A leucine on one of the helices of our target, a bacterial ferritin-like diiron domain-containing protein, offered a greasy foothold among histidines and charged side chains. Against it lay a 74-residue helical minibinder.

Target: MDTQAVIRVLNRGLSIEYAGIIQFLQDVALVQGPHRHLHADFFRQRSEASWRHAQKVAQWIVLLNGLPTVEPAPIKQSADLTEMFRQGLELEREAHKTYLEALPLVGDDAALRLFVEEMIQDERLDIETFEKLLGQKTIMVAAKEVKLKPA

Starting binder: RIRELFERFIEALRNGDADHPEFFQAIDRAARRGNPLARKLYDVILDQLFASDDEDDEAFYDELEDRAEEVFDS

Modelled complex:
Amino acid sequence: MDTQAVIRVLNRGLSIEYAGIIQFLQDVALVQGPHRHLHADFFRQRSEASWRHAQKVAQWIVLLNGLPTVEPAPIKQSADLTEMFRQGLELEREAHKTYLEALPLVGDDAALRLFVEEMIQDERLDIETFEKLLGQKTIMVAAKEVKLKPA
Amino acid sequence: RIRELFERFIEALRNGDADHPEFFQAIDRAARRGNPLARKLYDVILDQLFASDDEDDEAFYDELEDRAEEVFDS
């Protein structure tokens, strides 16, 4: 196992998780409208998910005798709800790509491989969440003219 | 337990109280572990996140609660 290559990729993942903590947390503050509390709770939950991931990734870097980064990846802002979802999708896609790049590097360390696989799965589910939100907005706009029945 | 967390969550939303991530965390974790009830509830919440903002709050949360009750009763 090239331990230094693993540490570099995990630190890139950590920087993305730190960006997620901050980006989603400021989304909580920026969301507006009559239903903003539901949107705020969603983004708060996403920030907390990134916090949990950051904690695990940082711990693995230390276990590998690396130093965890303190520098977040670029953070984006928008006051538009759909753009907030799109920015979140970009972030989850970058994290997913990063953990995929780590997987061939882990060698014979089964515990580290399991961890990386769990991160890949979590990021894939996070991507699917944001893709559904963005697809549902398109569908909901189209379906407003067709929905005539009570649920 | 999930029903109890949902009831507190919806009550808080109706009162304009924020910061109740326990429900979202609970159903997200359970859905990732394969719980079909939690998966259906998470999908109900996602659908509601795009509900029209020209609805009044009472109708909005009534619909959310009705859809969640259908899931609980299924």

Every structure and every verdict on binding came from computation, with nothing measured.

At the start, binder F9, L13, F24, L49 and F60 gathered around that leucine, target L38. Each round made swaps in the best binder so far, which we'll call the reference.

## Round 1

Judged against the starting design, D43K+D56L conferred greatly diminished predicted binding. Binder D43 had formed a salt bridge with target K132, while D56 only grazed target H35. The variant could not be placed reliably. Putting lysine opposite lysine was a plausible cause, though D56L may have contributed.

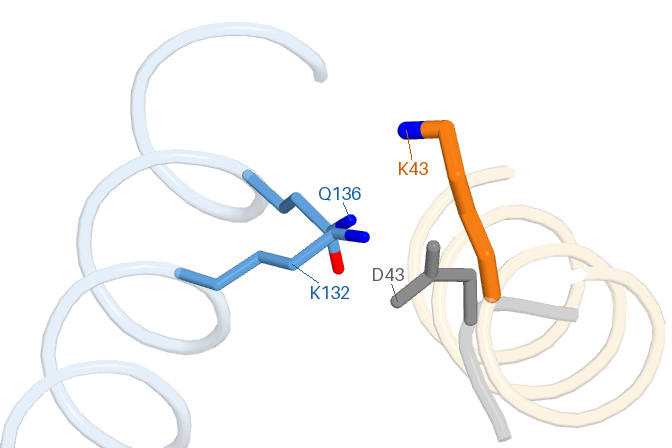
D43K near target K132 and Q136, with the old side chain gray, the new one orange and target residues blue. Dashes in these pictures mark polar contacts in a single prediction; a bond that most other predictions lack is treated as absent in the text.

## Round 2

Introduced into the binder, Q25S+R32K improved the predicted affinity and became the reference. Serine kept glutamine's hydrogen bond to target E48. Lysine retained the salt bridge to target D126 and the packing on L125, but merely rested against D122, where arginine had bonded. Binder D28 also gained a salt bridge to target R52. Perhaps the smaller side chains let this helix settle better.

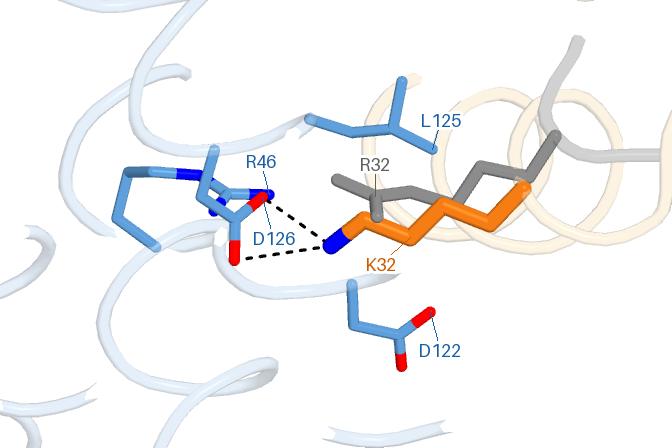
R32K beside target R46, D122, L125 and D126.

## Round 3

The L13V+S52A variant might well bind less tightly than the reference, by prediction. Binder L13 had packed against target H37 and L38, and the shorter valine no longer reached them consistently. Position 52 skimmed target H35 either way, so the lost hydrophobic contact seemed the likelier cause.

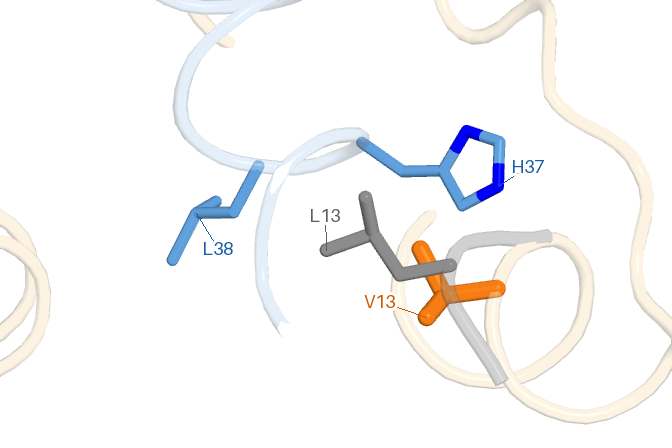
L13V beside target H37 and L38.

## Round 4

With K32Y+S52L, the modelled interaction was undermined. Tyrosine hydrogen-bonded to target R46 and D126, and the new leucine reached target K144. But the salt bridge to D126 was gone, as was the bond from binder S25 to target E48. A neutral ring may have been a poor substitute for a positive charge here.

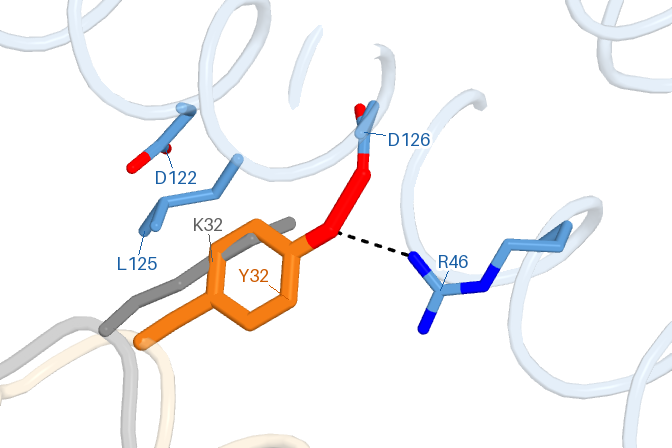
K32Y beside target R46, D122, L125 and D126.

## Round 5

Against the reference, L13T+Y42T sharply diminished predicted binding, leaving no trustworthy pose. Binder L13 had covered target H37 and L38, while binder Y42 had hydrogen-bonded to target Q45 and leaned on T129. Short, polar threonines probably could not fill either space.

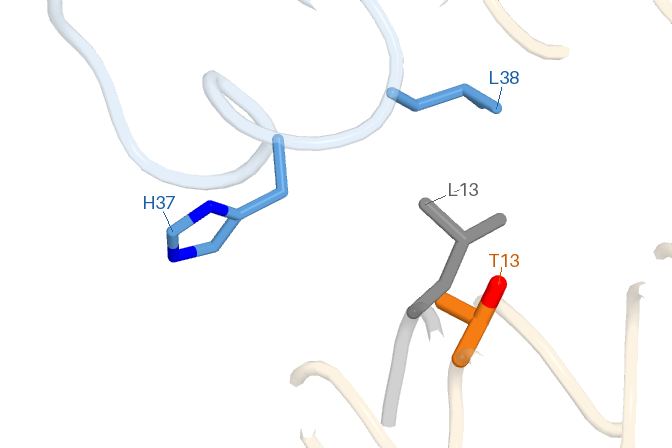
L13T beside target H37 and L38.

## Round 6

H20T+F50Y gave an improved computed affinity, and we carried both forward. Binder position 20 went from brushing the target to making a backbone hydrogen bond with its R44. At 50, phenylalanine had lain against target F85, L133, Q136, K137 and M140. Tyrosine packed on K132, L133 and Q136 and bonded to the backbone of L133 and L134. Either swap could have supplied the gain.

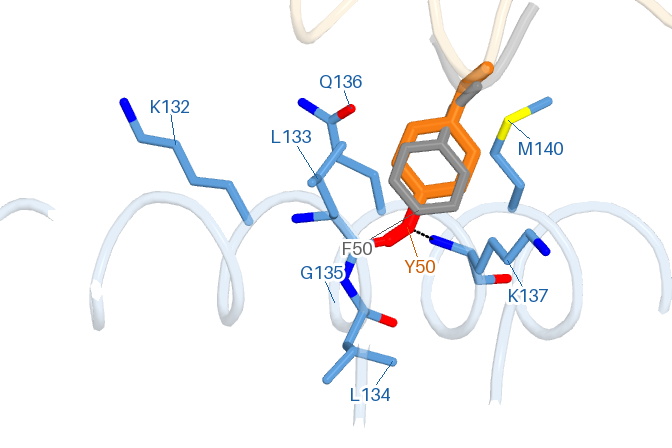
F50Y beside target K132 through K137 and M140.

## Round 7

The D43N+L64Y variant was expected to bind far less tightly, and no dependable pose emerged. Asparagine removed the charge that had paired with target K132, echoing round 1. However, binder L64 had hardly met target L38, and a bulkier tyrosine there might have disturbed the binder's own packing.

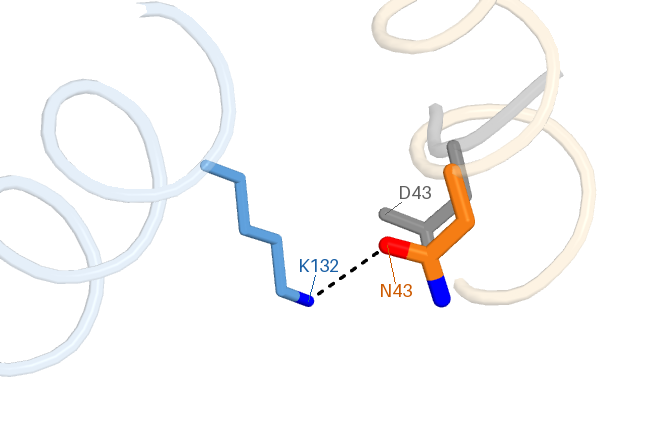
D43N near target K132.

## Round 8

Owing to Y42W+D57E, the predicted interaction was badly undermined. Tryptophan packed against target F42 and T129 and hydrogen-bonded to T129, but gave up tyrosine's bond to Q45. The longer glutamate lost aspartate's bond to target H35, and binder E55 lost its backbone bond there too. Releasing that histidine may have loosened this edge of the interface.

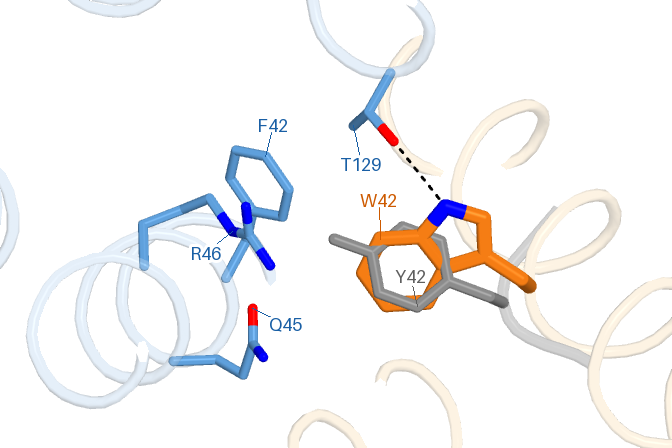
Y42W among target F42, Q45, R46 and T129.

## Round 9

Compared with the reference, Y50A+E70A conferred improved predicted binding, and this pair was kept. Alanine at 50 touched only target Q136, abandoning tyrosine's backbone bonds and most of its packing. Position 70 had no lasting target contact before or after. The contacts did not explain the gain, but a ring at 50 was evidently dispensable.

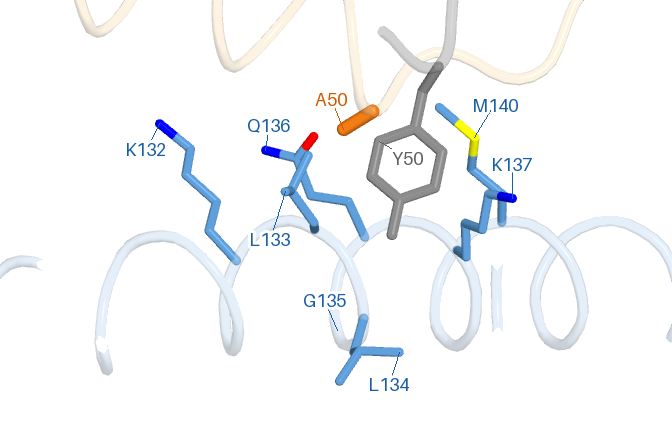
Y50A beside target K132 through K137 and M140.

## Round 10

Once F24W+K32R went in, the computed affinity was severely compromised. Tryptophan kept phenylalanine's packing on target F42 and Q45 and added a hydrogen bond to D41. Arginine recovered its bonds to target D122. Yet binder E22 lost its salt bridge to target R44, and binder F9 left target D41. The larger side chains may have shifted the fit.

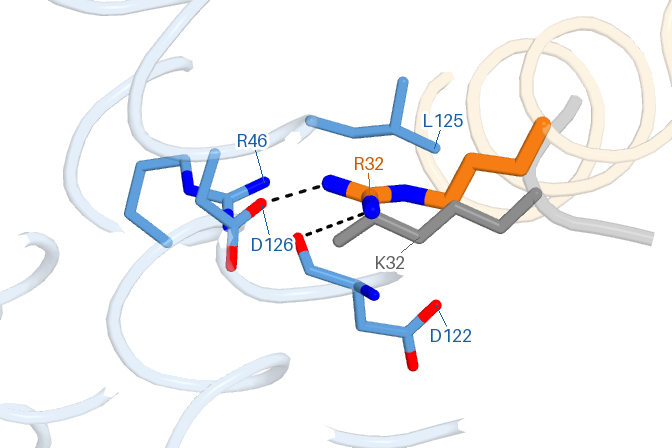
K32R beside target R46, D122, L125 and D126.

## Round 11

Predictions had the F24Y+F60Y variant binding far less tightly. Both rings kept their partners, 24 on target F42 and Q45, and 60 on target H35 and L38, although binder I45 slipped off L38. Hydroxyls are costly to bury without a partner, and neither of these bonded to the target, which might account for the drop.

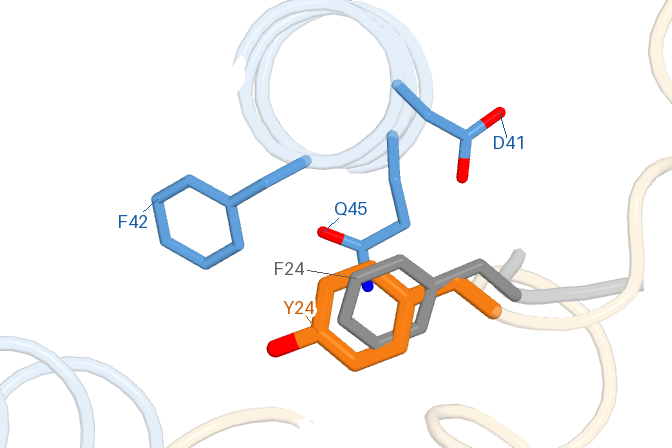
F24Y beside target D41, F42 and Q45.

## Round 12

With F24Y+D56S, the modelled interaction was again greatly undermined. Tyrosine packed as before, and position 56 stayed at the fringe of target H35. Binder I45 lost target L38, and binder E22 lost its bridge to target R44. The recurring swap suggested that position 24 preferred plain phenylalanine.

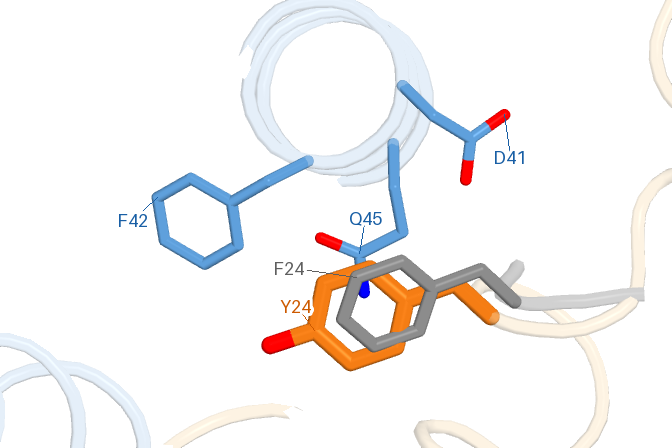
F24Y near target D41, F42 and Q45.

## Round 13

Judged against the reference, Y42W+R67K diminished predicted binding. Tryptophan kept the hydrogen bond that tyrosine now made to target T129 and added packing on target F42, while position 67 stayed out of the interface. Binder E22 and I45 again lost their partners, so the bigger ring may have nudged the binder out of register.

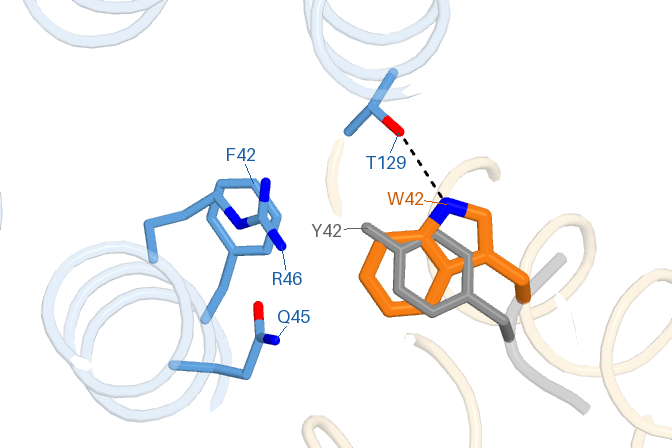
Y42W among target F42, Q45, R46 and T129.

## Round 14

Introducing L46K+L49F left the predicted affinity severely compromised, with no credible pose. Binder L46 had packed on target T129, K132 and L133. Binder L49 had nestled among target L38, H39, F42 and L133, with a backbone bond to H39. A charge beside K132 and a rigid ring in that hollow were both plausible culprits.

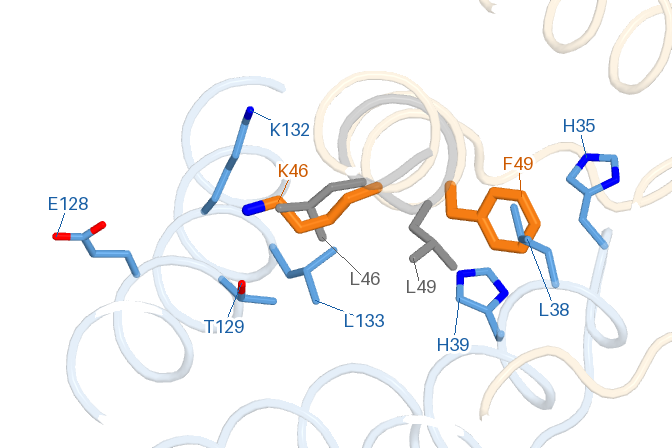
L49F and L46K, with the variant laid onto the earlier design's pose, near target L38, H39, T129, K132 and L133.

## Round 15

The D19R+T20H variant was expected to bind much less tightly. Binder D19 had made no regular contact, and arginine only grazed target R44. Histidine lost even threonine's light touch on target D41 and R44. The bridge from binder E22 to R44 vanished, perhaps because the loop had become less welcoming to a positive partner.

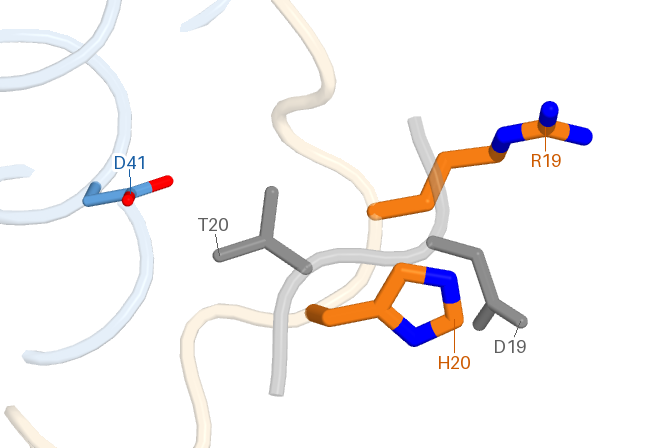
T20H and D19R near target D41.

## Round 16

Through P21S+D66A, the computed interaction was weakened. Proline had skimmed target R44, serine just brushed D41, R44 and E48, and position 66 stayed clear of the target. Binder E22 and I45 lost their contacts once more. Proline's rigidity might have been holding the loop in place.

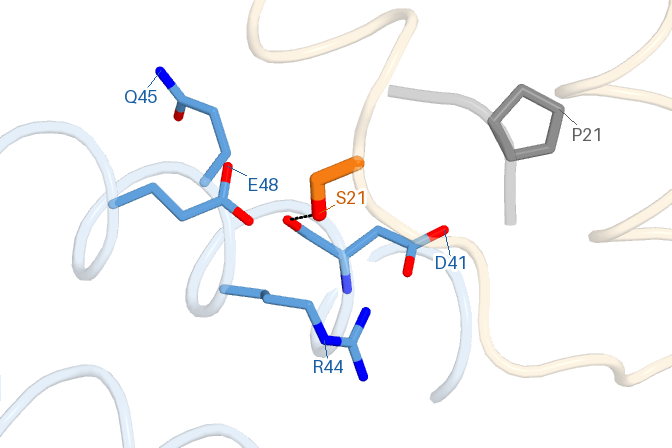
P21S, with the old binder laid onto the new pose, near target D41, R44, Q45 and E48.

## Round 17

Relative to the reference, Y42W+D56S conferred diminished predicted binding. Tryptophan again added packing on target F42 and kept the T129 bond, while position 56 remained marginal to target H35. Binder E22 parted from target R44, and binder R29 from target R52, consistent with a small displacement.

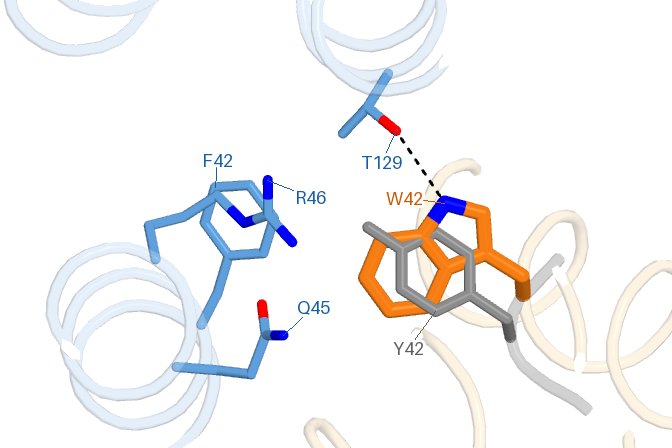
Y42W beside target F42, Q45, R46 and T129.

## Round 18

R29Q+Y42W gave a compromised affinity in the model. Glutamine relieved the like-charge pairing with target R52 but sacrificed arginine's packing against it. Tryptophan made its familiar contacts with target F42 and T129. It had now lowered the prediction with every partner swap, which implicated it, though it was never tried alone.

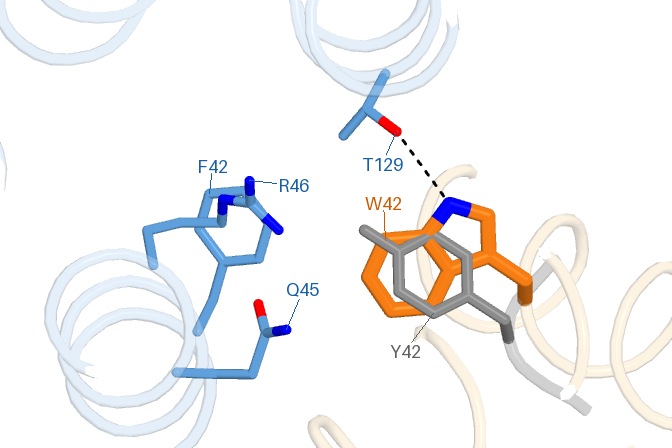
Y42W near target F42, Q45, R46 and T129.

## What this target wants

The best design came from round 9 and carried H20T+Q25S+R32K+F50A+E70A. Its interface was modelled with confidence, and it was predicted to bind far better than the start.

Final binder: RIRELFERFIEALRNGDADTPEFFSAIDRAAKRGNPLARKLYDVILDQLAASDDEDDEAFYDELEDRAEAVFDS

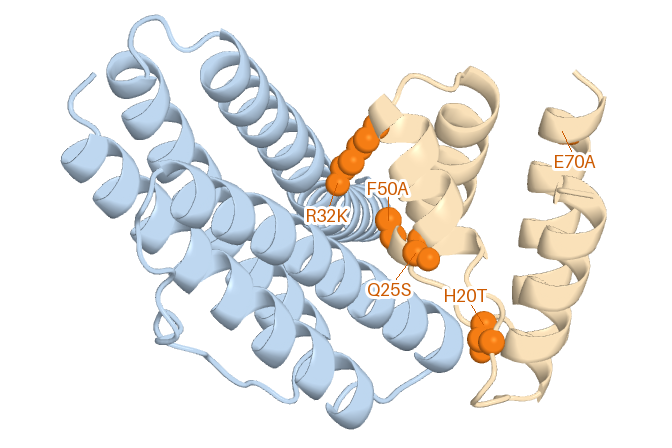
The final complex, with the target pale blue, the binder pale orange and side chains changed from the start shown as orange spheres.

Because the swaps came in pairs, single-position lessons remained inferences. The predictions favored a hydrophobic center, with binder F9, L13, I45, L49 and F60 around target L38, binder F24 on target F42, and binder L46 on target L133. Leucine suited 13, 46 and 49, phenylalanine suited 24 and 60, and alanine sufficed at 50.

Around that center, they favored matched polar partners: binder K32 for target D126, S25 for E48, Y42 for T129, and D57 for H35. They also favored binder acids facing the target's positive charges, with E22 at R44, D28 at R46, and D43 or D47 near K132, although D47 held that bridge in the final model.

The things to avoid, by these predictions, were shortening binder L13, enlarging the rings at 24 or 42, removing the acid at 43, and bringing positive charge toward target K132 or R44. Extra contacts at a swapped residue were no guarantee of a better predicted fit.